Designing a minibinder against an MPN domain protein

The surface to be covered on the target, an MPN domain-containing protein from Sphingomonas glacialis, combines β-strand, neighboring helices and a few loop residues. It offers backbone hydrogen-bonding groups, nonpolar side chains and several positively charged arginines.

Target sequence: MADCGGGLAVPERARASDQAARPERRDRAVLDRQRILGGAADRDPRDRDSPPFAPGAAPRRGPGLGQPFALDQALSDHLVATIGRCAIERVRVFFVDRQGRLLRDAVVSEGDGQSVTLPIATIVRQALAVRAAGILVVHNHPSGALAPSSGDRIATRALRRRADAAGIALIEHLIVARTGCSGILAASLAAS

Starting binder, 81 residues: RSFFDDYNRLLIRYKDPNGDVYELVIDADGDGDFADFDWDEFDEELDAFLDEDVDVIFNKDDDDVIFINGDVRITIRFRRR

All structures here, and the direction of every change in binding, come from computation and have not been checked by experiment. Each design is made from the incumbent, the best design so far, and is compared with it.

Design 1. What follows from the binder loop substitutions F3D and V54D? Prediction: The calculation disfavors them. Both trade a nonpolar side chain for a negative charge, but neither this design nor the start can be placed reliably on the target, so contacts offer no explanation.

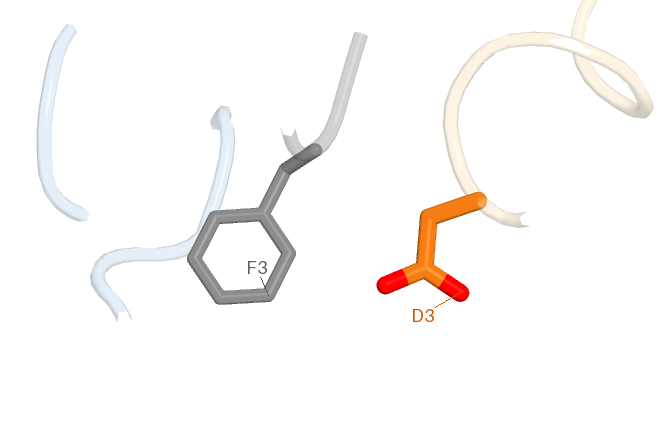
F3D, with the old binder overlaid on the new pose, the old side chain gray and the new orange; target residues, blue in close-ups, are too distant to appear. The close-ups each come from a single predicted structure, whose polar contacts are dashed; only those that persist from model to model count as bonds in the text.

Design 2. How do D47E in the binder's helix and I76L in its fifth strand fare? Prediction: The pair is disfavored. Both preserve chemical character, and with the binding position still uncertain, the cause is unknown.

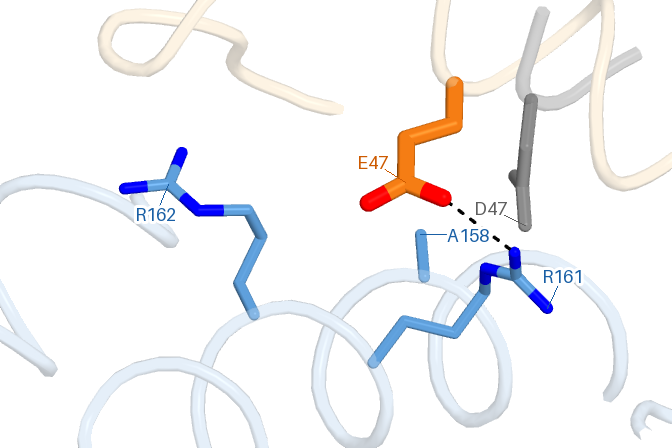
D47E beside target A158, R161 and R162.

Design 3. What about D47P in the helix and V72P in the fifth strand? Prediction: They are disfavored, and the start remains the incumbent. Proline lacks a backbone NH and may disturb both elements, though there is no dependable complex in which to check this.

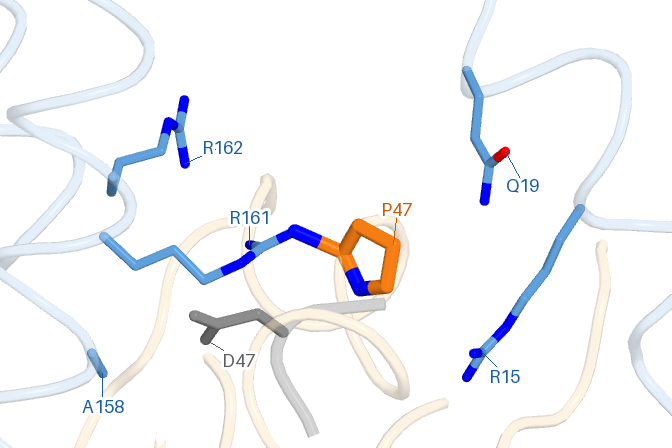
D47P with target R15, Q19, A158, R161 and R162.

Design 4. What do F58I and N59D do in the third strand? Prediction: The calculation favors this design, which becomes the incumbent. A defined complex emerges. Binder I58 forms a backbone hydrogen bond with target V116 and rests against target G151 and A155, while binder D59 grazes target Q114 and S115. Isoleucine suits strands and may fit here better than a bulky ring, but neither substitution is tested alone.

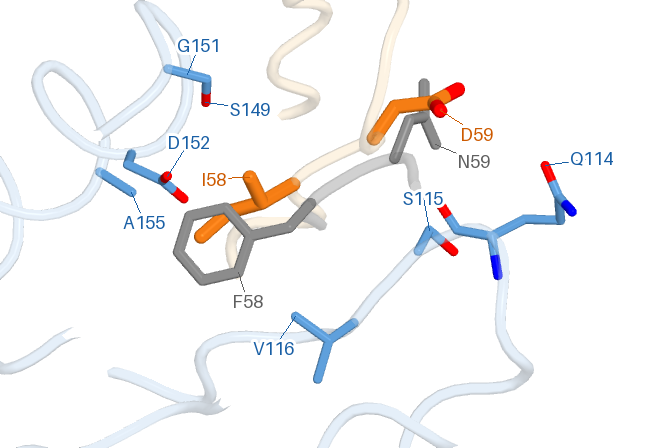
F58I and N59D with target Q114, S115, V116, G151 and A155.

Design 5. What happens with the loop substitutions F3D and D62R? Prediction: They are strongly favored, and both are carried forward. Binder F3 lies against target S149, S150 and R153, whereas D3 has no lasting contact, nor does either residue at binder position 62. Elsewhere, binder W39 gains target I154 and binder D59 settles against target S115, while binder I58 leaves target G151. The benefit may therefore be indirect.

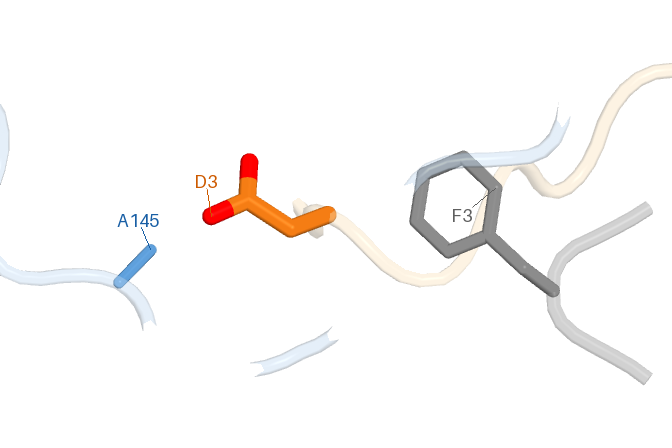
F3D near target A145, with the old binder overlaid on the new pose.

Design 6. How does the binder respond to Y7F in a loop and F49G in the helix? Prediction: The calculation is about neutral, so the incumbent stays. Without the tyrosine hydroxyl, binder F7 loses a hydrogen bond to target S150 and only brushes it. Binder G49 gives up faint contacts with target L8 and V10, and the binder shifts. Neither interaction appears essential.

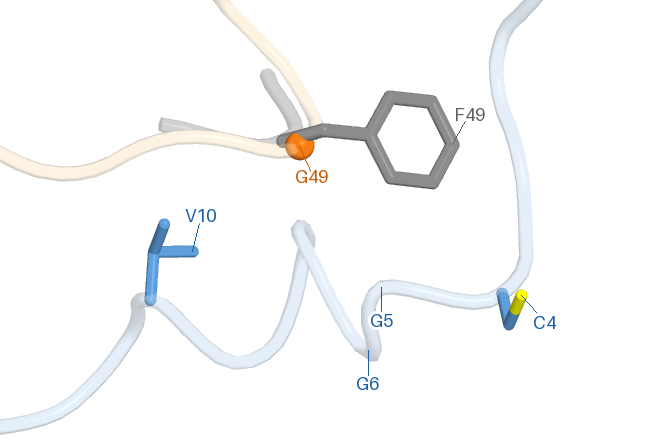
F49G with target C4, G5, G6 and V10.

Design 7. What comes of F37E and V54D, both in loops? Prediction: This design is strongly disfavored. In the incumbent, F37 makes no persistent target contact, but V54 hydrogen-bonds to the backbone of target A121 and leans on target R162. The variant has no reliable placement, perhaps because it loses that valine.

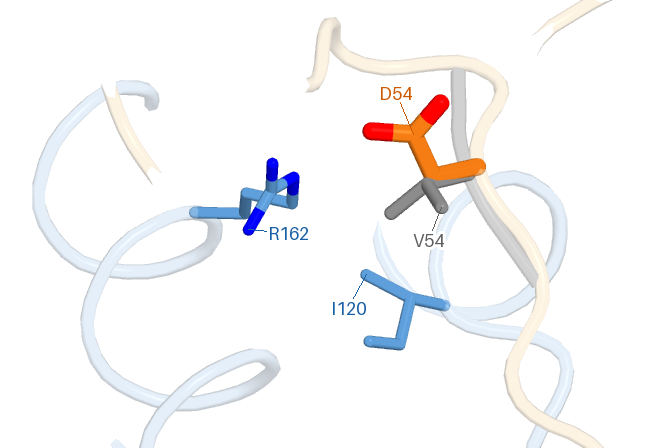
V54D by target I120 and R162, with the variant overlaid on the earlier pose.

Design 8. What is the effect of the loop substitutions R1M and K60E? Prediction: They are favored, giving a new incumbent. Binder position 1 has no stable contact either way. Binder E60 keeps the lysine's hydrogen bonds to target H141 and the Q114 backbone and adds packing against H141, but a salt bridge to target D152 becomes a close approach of like charges. As the binder shifts, its D43 pairs with target R161 and its V65 meets target I154. These gains may outweigh the repulsion.

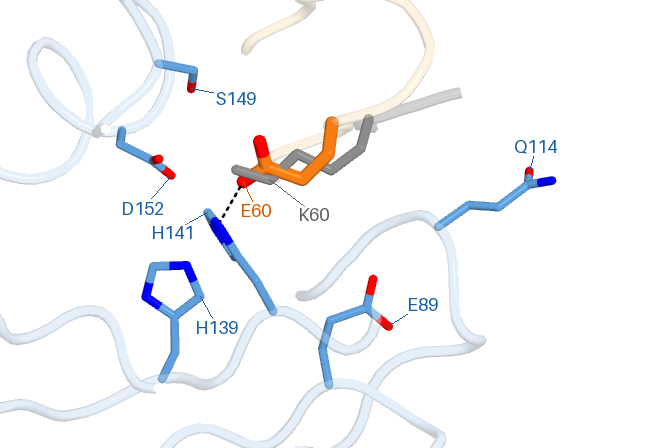
K60E among target Q114, H139, H141 and D152.

Design 9. Where do D53A in a loop and I74V in the fifth strand lead? Prediction: The calculation strongly disfavors them. Binder D53 only skims target A121 and R125, and binder I74 has no regular target partner, yet the variant cannot be docked with confidence. The contacts do not explain so large an effect.

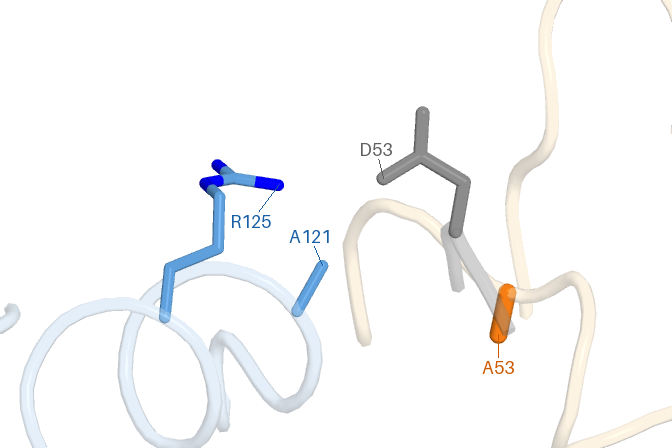
D53A by target A121 and R125, with the variant overlaid on the earlier pose.

Design 10. How does D40E in the helix fare with V54D? Prediction: The combination is strongly disfavored. Binder position 40 makes no sustained contact before or after. Binder D54 forms a salt bridge with target R162 but loses valine's packing against target I120 and R162 and its backbone bond to A121. The binder moves, and its D43 no longer lies against target R161. A charge pair seems a poor replacement for the nonpolar fit.

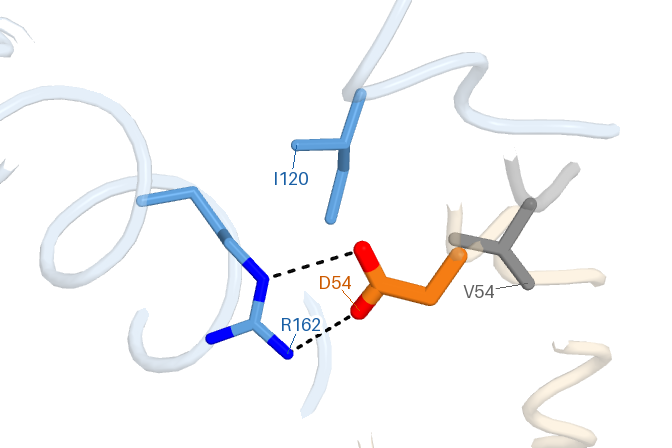
V54D beside target I120 and R162.

Design 11. What if V54D comes with D20N in the second strand? Prediction: This design is strongly disfavored too. Neither residue at binder position 20 engages the target, and D54 makes the same trade as in design 10. The shifted binder gains hydrogen bonds from its E60 to target H139 and its D63 to target S150, apparently too little to compensate.

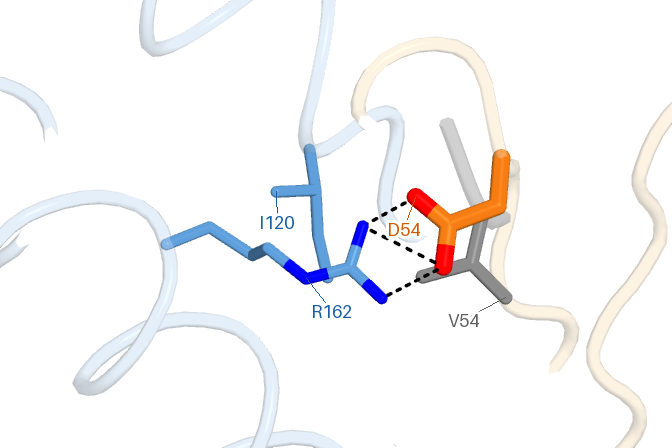
V54D with target I120 and R162.

Design 12. What results from L46F in the helix and R81D at the C-terminus? Prediction: The calculation strongly disfavors the pair. Binder L46 lightly touches target L8, F46 does not, and binder position 81 stays out of the interface. The binder shifts and gains contacts, including a salt bridge from its D40 to target R157, but its V54 leaves target I120. That loss may contribute.

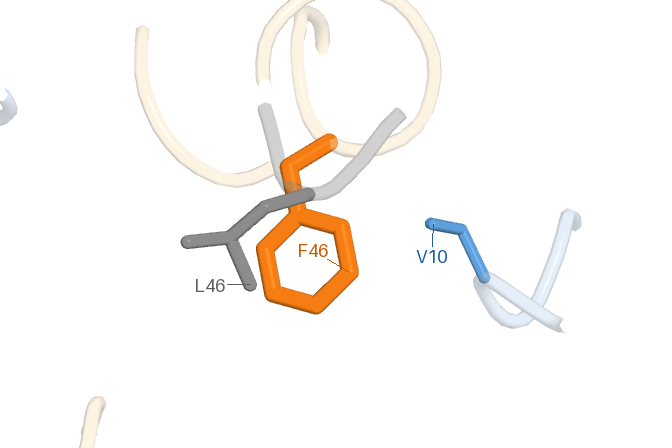
L46F near target V10, with the old binder overlaid on the new pose.

Design 13. How do the adjacent substitutions D53A and V54D behave together? Prediction: They are strongly disfavored. Locally, binder A53 gains a backbone hydrogen bond to target R162, while binder D54 bonds to the backbone of target I120 and A121 and pairs with R162. However, the binder shifts, its W39 loses target I154 and R157, and its D43 loses packing against target R161. The local gains seem to come at the expense of the helix.

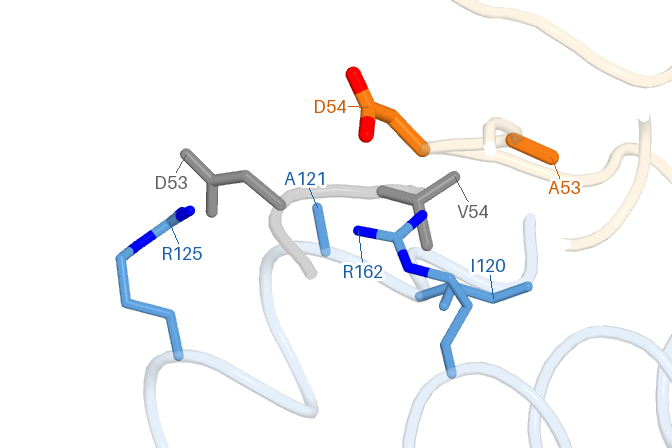
D53A and V54D with target I120, A121, R125 and R162.

Design 14. What do E41L and D43E do in the helix? Prediction: The calculation strongly disfavors this design. Binder position 41 holds no target contact in either form. Binder D43 makes salt bridges with target R157 and R161, whereas the longer E43 keeps only R157. Despite some new contacts, packing also lapses between binder V54 and target I120, and between binder E60 and target H141. Length may matter as well as charge at position 43, although E41L could share responsibility.

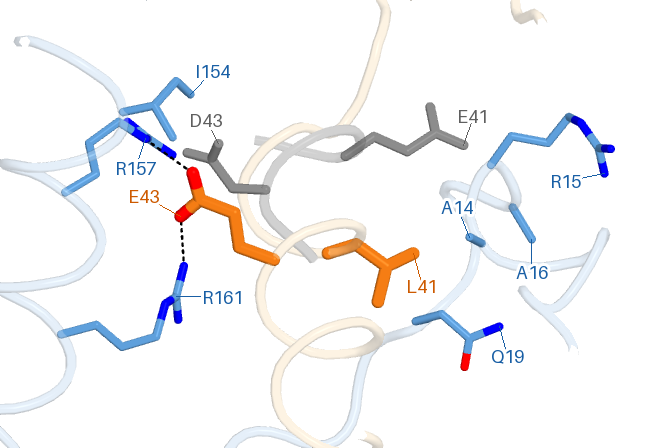
D43E and E41L with target residues including I154, R157 and R161.

Design 15. What follows from the strand substitutions Y22R and I58P? Prediction: They are strongly disfavored. Binder position 22 remains unengaged. Binder P58 still nestles against target D152 and A155 and adds G151, but the backbone bond to target V116 disappears and the binder shifts. Proline cannot donate a backbone hydrogen bond, so broken strand pairing is a plausible cause.

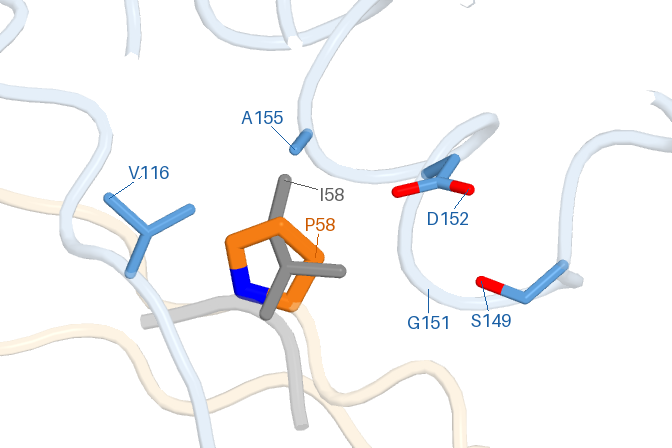
I58P with target V116, S149, G151, D152 and A155.

Design 16. What about V56R in the third strand and F78L in the fifth? Prediction: The pair is strongly disfavored by the calculation. Binder V56 pairs with the backbone of target L118 and sits against I120 and A155, while binder F78 covers target S150 and I154. The variant has no trustworthy binding position. A long, charged arginine probably fits this nonpolar spot badly, and losing the ring may add to the cost.

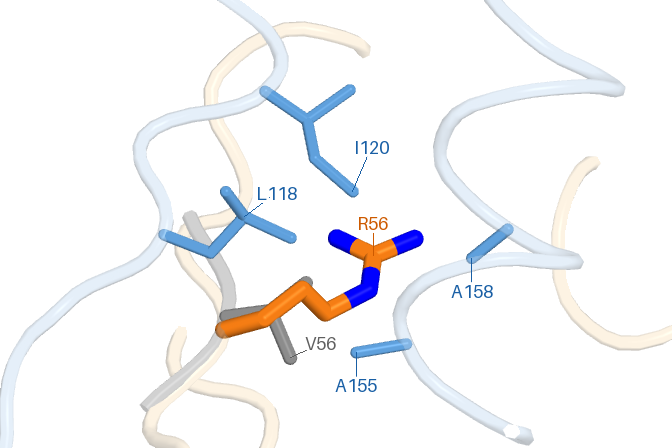
V56R among target L118, I120, A155 and A158.

Design 17. How does E45D in the helix fare with D53A? Prediction: The calculation strongly disfavors them. Binder E45 rests against target L8, and the variant yields no convincing complex. The shorter aspartate might not reach, but D53A also appears in designs 9 and 13, making it a suspect as well.

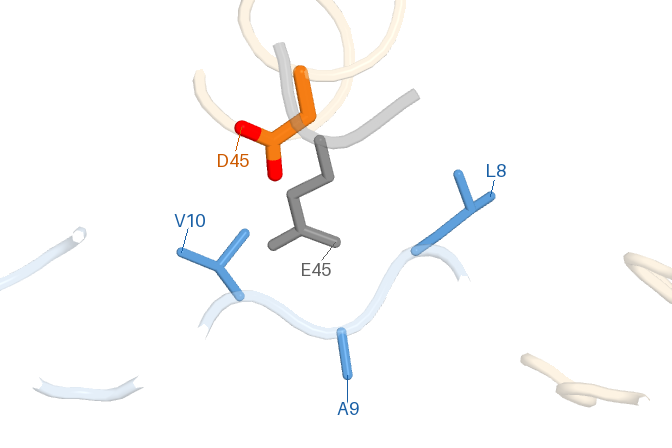
E45D by target L8, A9 and V10, with the variant overlaid on the earlier pose.

Design 18. What is the effect of E23D in the second strand and E41D in the helix? Prediction: They are neither clearly favored nor disfavored, and the incumbent stays. Both keep their charge, and neither position has a lasting target contact before or after. The binder shifts and its E60 loses packing against target H141, at little apparent cost.

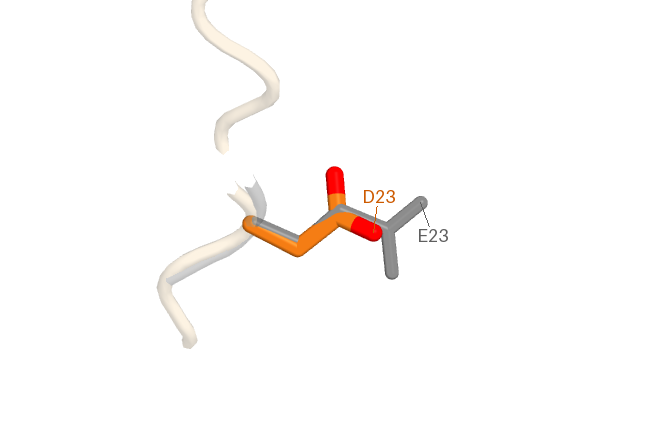
E23D, with the old binder overlaid on the new pose and no target residue near enough to draw.

The best design overall is design 8, which carries R1M, F3D, F58I, N59D, K60E and D62R and is strongly favored over the start by the calculation.

Final sequence: MSDFDDYNRLLIRYKDPNGDVYELVIDADGDGDFADFDWDEFDEELDAFLDEDVDVIIDEDRDDVIFINGDVRITIRFRRR

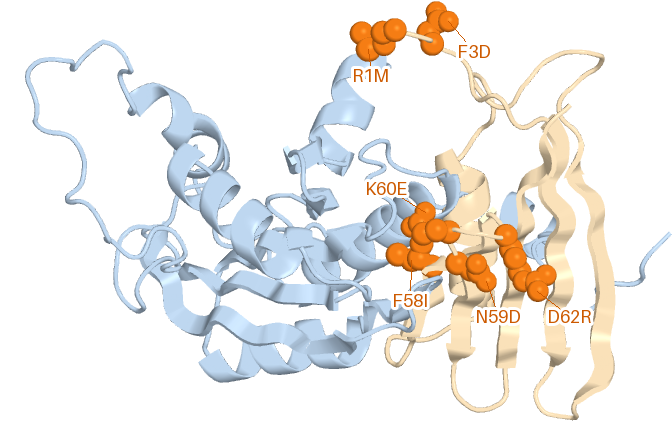
The final complex, with the target pale blue, the binder pale orange and side chains that differ from the start as orange spheres.

The predictions favor a binder that pairs its backbone with the target's strand and flanking residues: binder V54, V56, I58 and E60 bond to target A121, L118, V116 and Q114, respectively. Branched nonpolar side chains appear to suit binder positions 54, 56 and 58, facing target I120 and A155, and glutamate is accepted at position 60 beside target H141. Binder W39, V65, F67 and F78 supply a nonpolar, largely aromatic cover for target I154. Binder aspartates meet the target's arginines, D43 pairing with R157 and R161, and D47 with R161 and R162.

The predictions argue against aspartate at binder position 54, arginine at 56, proline at 58, glutamate at 43 and alanine at 53. Because substitutions come in pairs, each warning is an inference, best supported for V54D and D53A, which are disfavored with every partner tried. Overall, the calculation favors keeping strand pairing, nonpolar packing and the helix's salt bridges together over adding one polar contact at their expense.